# Nanobody substitutions against an Algoriphagus DUF4258 domain-containing protein

Target sequence: MDFDFSIHSLEQMTSRGITNSQVIEVLKNPDQVIKESEVSDIEVYQSIFKNIQGGNYMIRVFVNRTKNPKLVVTVYKTTKVFKYWQNEGNL

Starting nanobody, numbered sequentially like the target: QVQLVESGGGLVQPGGSLRLSCVDSRSLDSDDEKNWYRQAPGKERELVAALGLLMSPKYADSVKGRFTISRDNAKNTVYLQMRDLKPEDTAVYYCNLELANFGLEDPWGQGTQVTVSS

A model of the two together, with the target as the first chain:
Amino acid sequence: MDFDFSIHSLEQMTSRGITNSQVIEVLKNPDQVIKESEVSDIEVYQSIFKNIQGGNYMIRVFVNRTKNPKLVVTVYKTTKVFKYWQNEGNL
Amino acid sequence: QVQLVESGGGLVQPGGSLRLSCVDSRSLDSDDEKNWYRQAPGKERELVAALGLLMSPKYADSVKGRFTISRDNAKNTVYLQMRDLKPEDTAVYYCNLELANFGLEDPWGQGTQVTVSS
């Protein structure tokens, strides 16, 4: 599946120290894909990575799914993994 | 360094309304998440409302239906509209950003007092 990148997303990858290969890995093999509803324009592809100190961080890739190819709108990373991790099944 | 500045607090009667404002003069970075927290005396700080990046707002159960978080990008301002205020809403309210830049500490405002009393 092909994705385009907005100018904003490319600038933010540089400023936030997020590599092309990390984003491509998240887009190809996401740990989770989050959407608020079936009609939402935005899907969030997200995956957990290990930092050098052994802690976890999450890369979150925001995608506008109404574009063809789909458009990466922005990307950021966060140590607040539990805040954004969806429990599968919620049971 | 420029920081977050909250305003709009005050004394209000039960059932009243207030609108809190939080101005961020440092950046137009719309990717930061916007949060309101509150802290009552002797209690831990609690999340009240969150406006996630490109996602629907989230609220604490105790304020759902009464509080609304919103933003005005042209003014770099985040709002908390509080309606049907109750004595238990009495607290210092803090604005906070979760920065999209991973390596920086998230900024906090100094807080604004909201007191709900007869």
């Amino acid at each position: 599946m092909d994705f385009d990148f907005s100018i904003h997303s490319l600038e933010q990858m540089t400023s936030r120290g997020i590599t092309n290969s990390q984003v491509i890995e998240v887009l190809k093999n996401p740990d989770q894909v989050i959407k608020e509803s079936e009609v939402s324009d935005i899907e969030v592809y997200q995956s957990i990575f290990k930092n050098i100190q052994g802690g976890n961080y999450m890369i979150r890739v925001f995608v506008n799914r109404t574009k063809n190819p789909k458009l990466v709108v922005t990307v950021y990373k966060t140590t607040k993994v539990f805040k954004y991790w969806q429990n599968e099944g919620n049971l | 360094q420029v920081q977050l500045v909250e305003s709009g607090g005050g004394l209000v009667q039960p059932g009243g309304s207030l609108r809190l404002s939080c101005v961020d003069s440092r950046s137009l970075d719309s990717d930061d998440e916007k949060n309101w927290y509150r802290q009552a005396p002797g209690k831990e700080r609690e999340l009240v409302a969150a406006l996630g990046l490109l996602m629907s707002p989230k609220y604490a159960d105790s304020v759902k239906g009464r509080f609304t978080i919103s933003r005005d990008n042209a003014k770099n301002t985040v709002y908390l509209q509080m309606r049907d205020l109750k004595p238990e809403d009495t607290a210092v309210y803090y604005c906070n950003l979760e920065l999209a830049n991973f390596g920086l500490e998230d900024p906090w405002g100094q807080g604004t007092q909201v007191t709900v009393s007869s």

All structures and binding outcomes were computed, and none was tested by experiment.

## Candidate 1: Leu53→Lys

Leu53, in the binder's CDR2, packed against Phe62, Thr74 and Tyr76 on the target's strands. With lysine in its place, predicted affinity was lower, and the starting design remained the current lead. No reliable pose emerged. Burying a charge against this largely aromatic patch was probably costly, since the lysine would have to shed water.

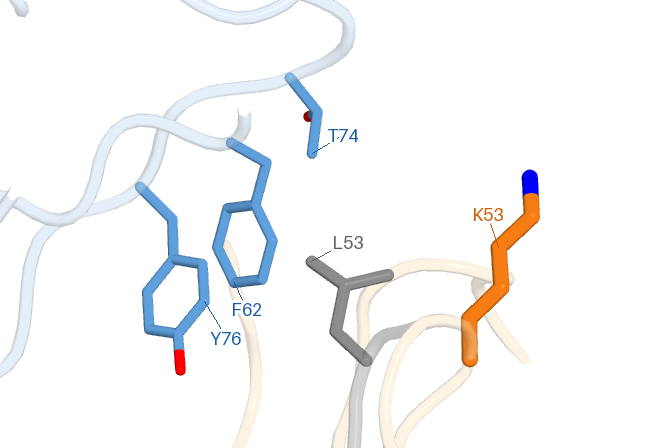
Leu53→Lys, with the old side chain in gray, the new one in orange, and target Phe62, Thr74 and Tyr76 in blue. The close-ups each come from a single predicted structure, whose polar contacts are dashed; the discussion ignores those that don't recur across predictions.

## Candidate 2: Met55→Tyr and Ser56→Tyr

Both CDR2 residues met the target's loop residue Glu36, Met55 by packing and Ser56 through hydrogen bonds, one involving backbone. The double substitution lowered predicted affinity. The complex could not be modelled with confidence. Tyrosine may have disrupted serine's short-range bonding, but the two effects could not be separated.

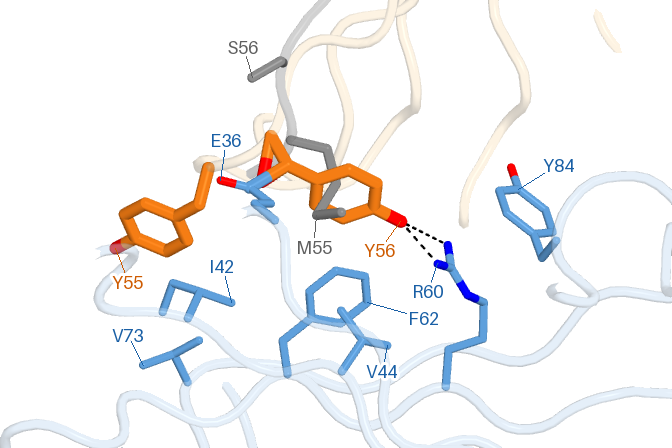
Met55→Tyr and Ser56→Tyr, with target residues including Glu36, Ile42 and Val44.

## Candidate 3: Leu53→Phe and Leu54→Lys

Beside Leu53 and its aromatic patch, the binder's Leu54 lay against target Ile42, Phe62 and Val73. Predicted affinity fell when both were replaced, and the binder's placement became uncertain. A charge among three nonpolar side chains was one plausible cause, and the larger ring at 53 was another.

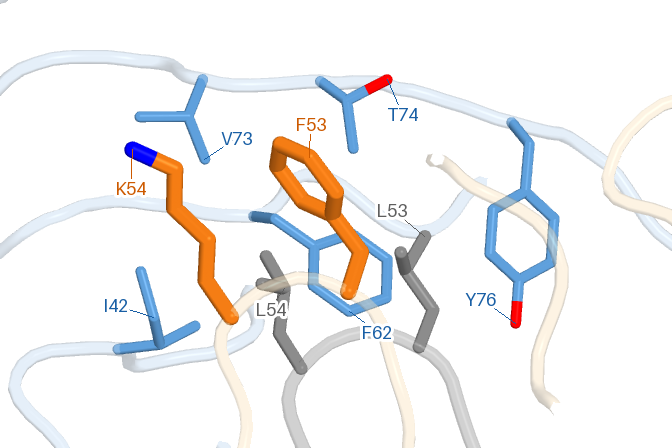
Leu53→Phe and Leu54→Lys near target Ile42, Phe62, Val73, Thr74 and Tyr76.

## Candidate 4: Ala100→Leu

Ala100, in the binder's CDR3, rested on target Tyr76. This candidate had lower predicted affinity than the current lead and gave no dependable pose. Leucine ordinarily suits an aromatic neighbor, so the contacts offered no clear explanation.

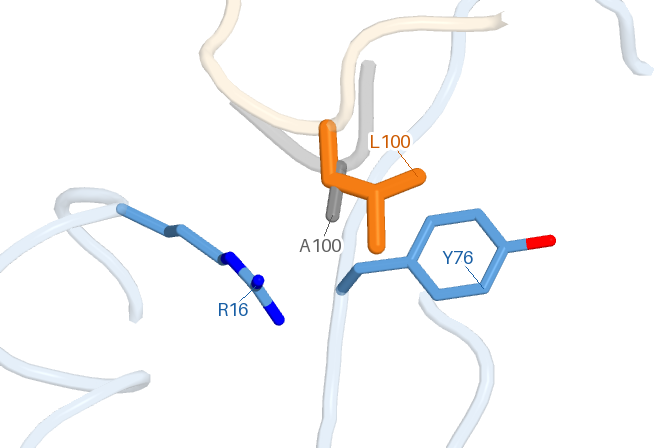
Ala100→Leu beside target Arg16 and Tyr76.

## Candidate 5: Glu33→Trp and Asn101→Trp

In CDR1, Glu33 formed a salt bridge with target Lys83 and both hydrogen-bonded to and packed on Tyr84. Asn101, in CDR3, only grazed target Ser15 and Arg16. The two tryptophans brought predicted affinity down, leaving the binding geometry unresolved. Either the lost carboxylate or the added bulk could have been responsible.

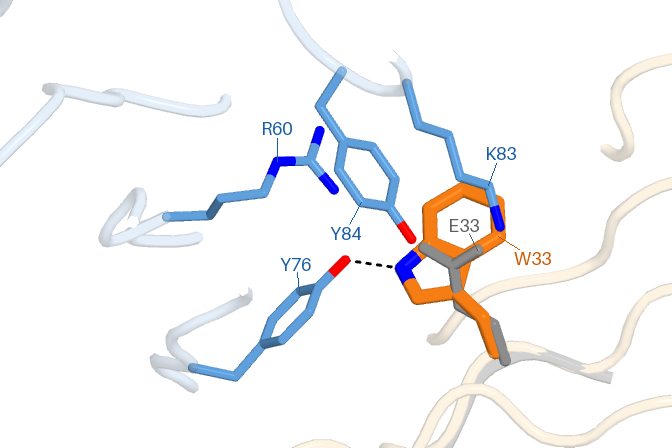
Glu33→Trp with target Arg60, Tyr76, Lys83 and Tyr84.

## Candidate 6: Leu53→Ile and Glu98→Leu

Leu53 sat on the Phe62 and Tyr76 patch, while CDR3's Glu98 made salt bridges with target Lys80 and Lys83 and a hydrogen bond with Tyr84. Predicted affinity was lower for the pair, and no convincing complex was found. Isoleucine branches nearer the backbone than leucine and may have fitted poorly, although the change at 98 confounded that reading.

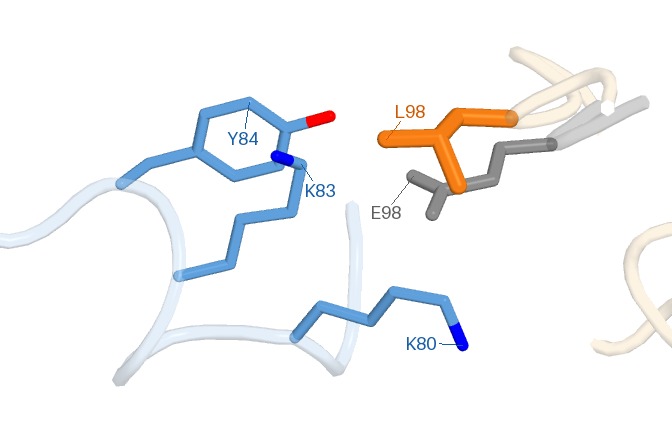
Glu98→Leu near target Lys80, Lys83 and Tyr84.

## Candidate 7: Ala100→Asp

The binder's small contact with target Tyr76 was changed again, this time to an acid. The result was a drop in predicted affinity, without a trustworthy pose. A carboxylate was probably a poor substitute for a methyl group against the ring.

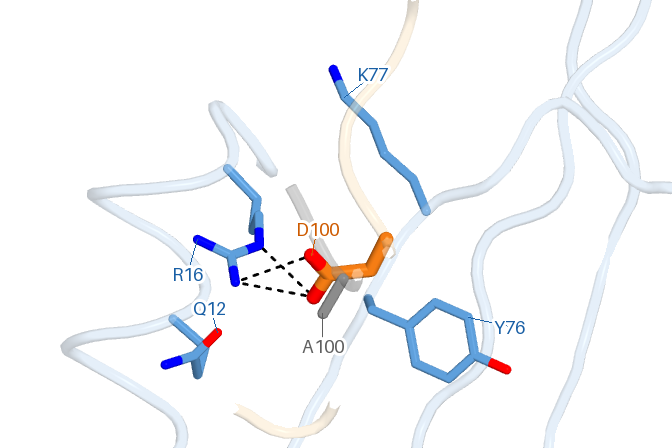
Ala100→Asp among target Gln12, Arg16, Tyr76 and Lys77.

## Candidate 8: Asp31→Gly and Leu53→Thr

CDR1's Asp31 hydrogen-bonded to target His8 and Thr74 and formed a salt bridge with Arg16, linking a helix and a strand. Leu53 also touched Thr74. Shortening both lowered predicted affinity, and the binder had no well-defined position. Polar anchoring and nonpolar surface had been removed together, so either loss might have mattered.

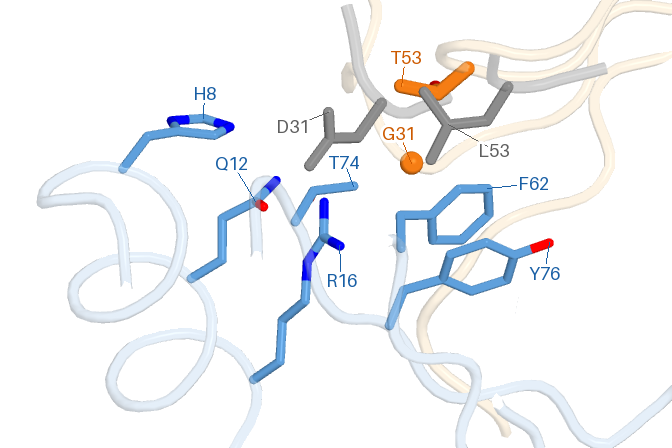
Asp31→Gly and Leu53→Thr, with target residues including His8, Arg16, Phe62, Thr74 and Tyr76.

## Candidate 9: Leu53→Glu and Leu54→Ile

The two binder leucines shared target Phe62 and together covered the strand surface from Ile42 to Tyr76. Predicted affinity declined with these substitutions, and docking was inconclusive. A buried charge at 53 seemed the likelier cause, but the milder change at 54 was not tested alone.

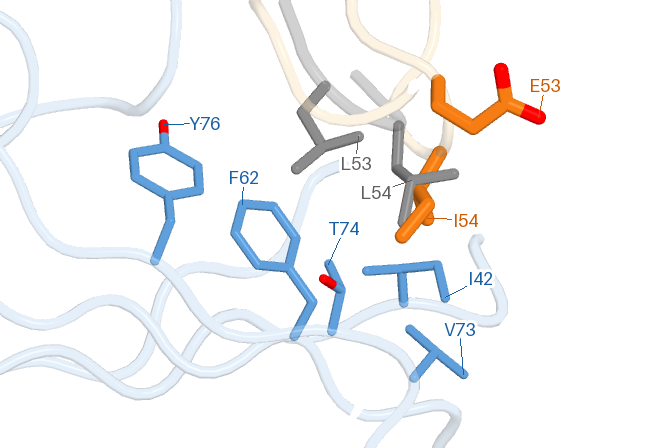
Leu53→Glu and Leu54→Ile against target Ile42, Phe62, Val73, Thr74 and Tyr76.

## Candidate 10: Leu53→Met and Glu98→Met

Methionine replaced both the leucine on the target's aromatic patch and the glutamate paired with target Lys80 and Lys83. The candidate fell below the current lead, still the starting design, in predicted affinity. Its pose was unreliable. Keeping position 53 hydrophobic did not suffice in this pairing, though neither substitution could be blamed individually.

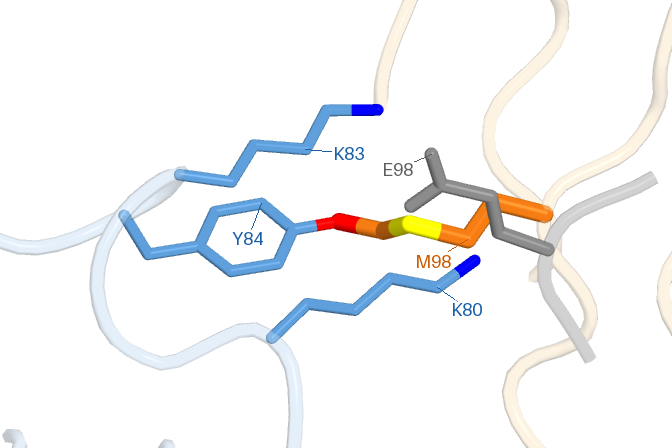
Glu98→Met beside target Lys80, Lys83 and Tyr84.

## Candidate 11: Gly52→Arg

Gly52, in the binder's CDR2, had no persistent contact with the target. Arginine there gave much higher predicted affinity, and this candidate became the current lead. Arg52 formed a salt bridge with target Glu36, already held by Ser56. The gain probably came from adding a complementary charge where no side-chain contact had to be sacrificed.

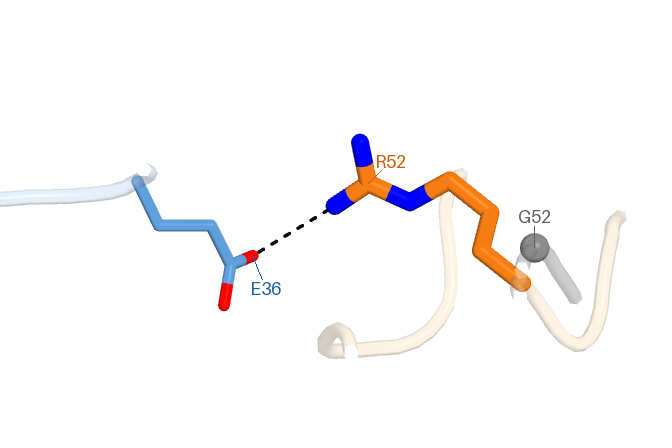
Gly52→Arg with target Glu36.

## Candidate 12: Ala100→Leu and Phe102→Asp

In the Arg52 lead, Ala100 touched target Tyr76, and its CDR3 neighbor Phe102 packed on Tyr57, Lys77, Thr78 and Thr79. Replacing both lowered predicted affinity, so neither change was kept.

Leu100 still packed on Tyr76, showing that leucine could be accommodated in this model. Asp102 hydrogen-bonded to Thr79, including its backbone, and the binder's Leu53 regained a Thr74 contact absent from the current lead. These contacts may not have repaid the loss of the ring's broad packing, although Leu100 could also have contributed.

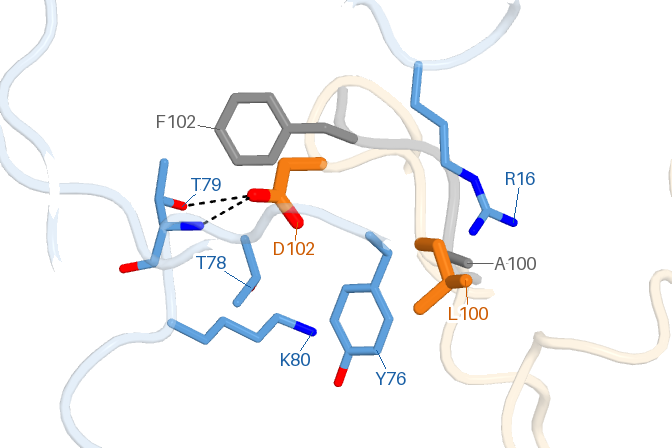
Ala100→Leu and Phe102→Asp, with the old binder overlaid on the new pose near target Arg16, Tyr76, Thr78, Thr79 and Lys80.

## Candidate 13: Leu53→Phe

Leu53 of the current lead packed on target Phe62 and Tyr76. With phenylalanine as the only change, predicted affinity was much lower, and no credible pose remained. Aromatic rings often pack well together, so the loss suggested that this site required leucine's size and shape as well as its hydrophobicity.

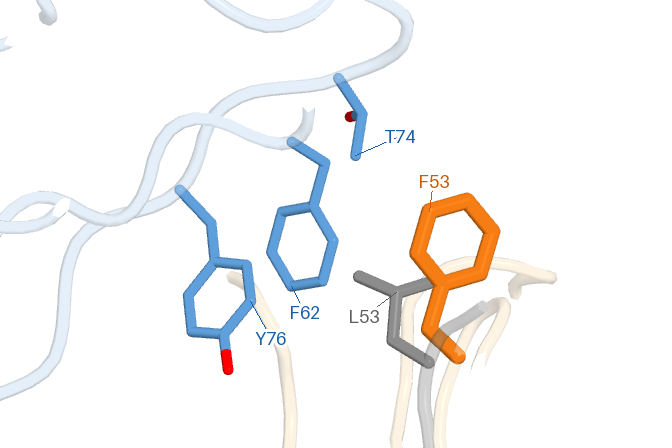
Leu53→Phe against target Phe62, Thr74 and Tyr76.

## Candidate 14: Asp31→Gln

The binder's Asp31 still joined target His8, Arg16 and Thr74. Predicted affinity dropped sharply with glutamine, and the model could not place the binder reliably. Glutamine can hydrogen-bond, but it is longer and neutral, so it probably could not reproduce a compact network built around a salt bridge.

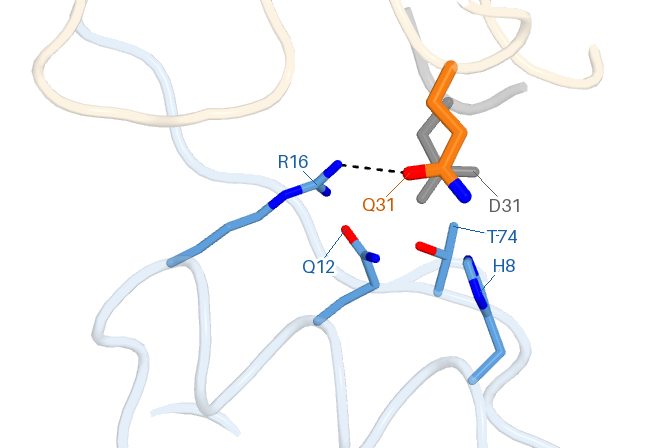
Asp31→Gln among target His8, Gln12, Arg16 and Thr74.

## Candidate 15: Arg52→Lys and Ser56→Gly

These binder residues held target Glu36, Arg52 by a salt bridge and Ser56 by hydrogen bonds. Changing both produced far lower predicted affinity. Neither Lys52 nor Gly56 kept a stable target contact, so positive charge alone did not preserve the grip. Lysine lacks arginine's broad bonding group, while glycine removes a hydroxyl and loosens the backbone; either could have released Glu36.

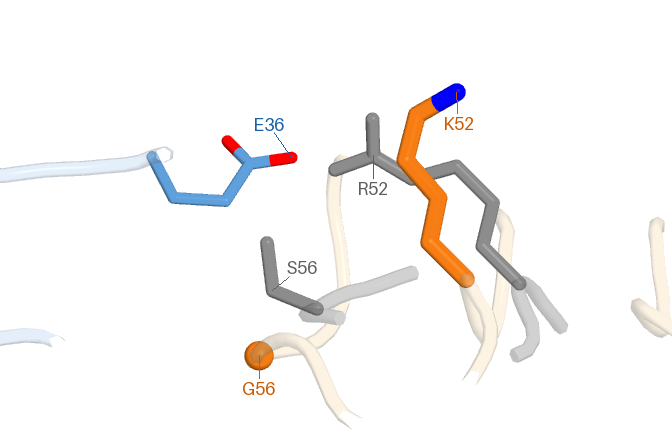
Arg52→Lys and Ser56→Gly near target Glu36.

## Candidate 16: Asp31→Ser

Serine was tried in place of the aspartate bonded to target His8, Arg16 and Thr74. Here predicted affinity was far below that of the Arg52 lead, and the pose was uncertain. Since shorter and longer neutral polar residues had both lost ground, the negative charge facing Arg16 was probably important.

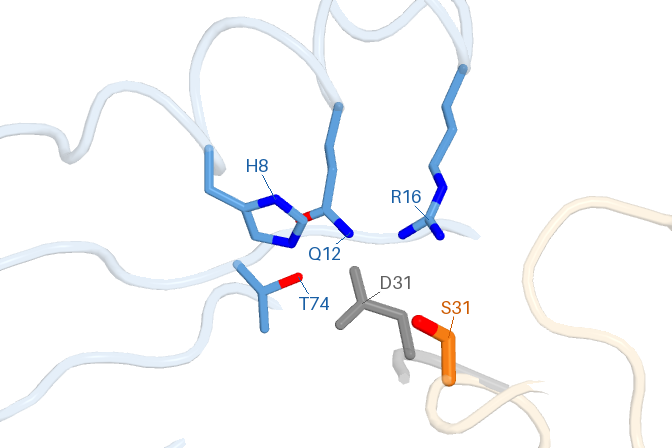
Asp31→Ser with target His8, Gln12, Arg16 and Thr74.

## Candidate 17: Met55→Phe and Glu98→Thr

The binder's Met55 packed only on target Glu36, whereas Glu98 engaged Lys80, Lys83 and Tyr84. Predicted affinity was higher with both substitutions, and the candidate became the current lead.

Phe55 kept the Glu36 contact and extended onto the target's strand residues Ile34, Ile42 and Val44. Thr98 retained only packing on Lys80, so the glutamate's salt bridges were dispensable in this setting. Wider hydrophobic burial at 55 was a plausible source of the gain, but neither change was isolated. The earlier tyrosine at 55 was no clean comparison, because it came with Ser56→Tyr and without Arg52.

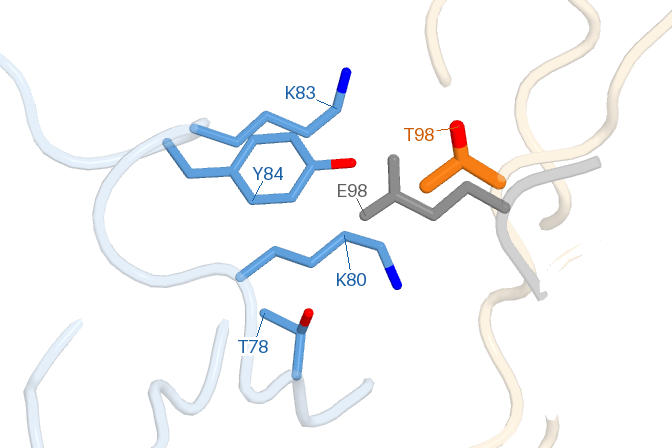
Glu98→Thr beside target Thr78, Lys80, Lys83 and Tyr84.

## The final design

The best design overall carried Gly52→Arg, Met55→Phe and Glu98→Thr. Its predicted affinity was much higher than that of the starting nanobody, and its interface was modelled with moderate confidence.

Final sequence: QVQLVESGGGLVQPGGSLRLSCVDSRSLDSDDEKNWYRQAPGKERELVAALRLLFSPKYADSVKGRFTISRDNAKNTVYLQMRDLKPEDTAVYYCNLTLANFGLEDPWGQGTQVTVSS

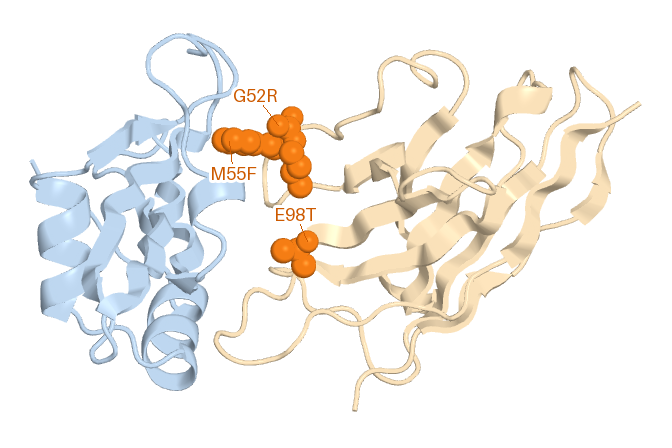
The whole final complex, with the target in pale blue, the binder in pale orange, and side chains differing from the start as orange spheres.

## What the target wanted from a binder

The predictions favored two charged anchors on the binder: Arg52, supported by Ser56, at target Glu36, and Asp31 at target His8, Arg16 and Thr74. They also favored nonpolar cover over the target's strands, with Leu53 on Phe62 and Tyr76, Leu54 on Ile42, Phe62 and Val73, and Phe55 reaching Ile34, Ile42 and Val44.

In CDR3, the preferred design kept a small Ala100 on target Tyr76 and an aromatic Phe102 across Tyr57 and residues 77 to 79. The binder's Glu33 hydrogen-bonded to target Tyr84, and its Asp106, never varied, paired with target Lys80. Position 98 did not need an acid, at least alongside Arg52 and Phe55.

The predictions argued against neutralizing Asp31, putting charge or a large ring at 53, changing Ala100 to leucine or aspartate, and loosening the hold on target Glu36. Support for the side chains at 33, 54, 55, 56, 98 and 102 was less direct, since each had changed only together with another position.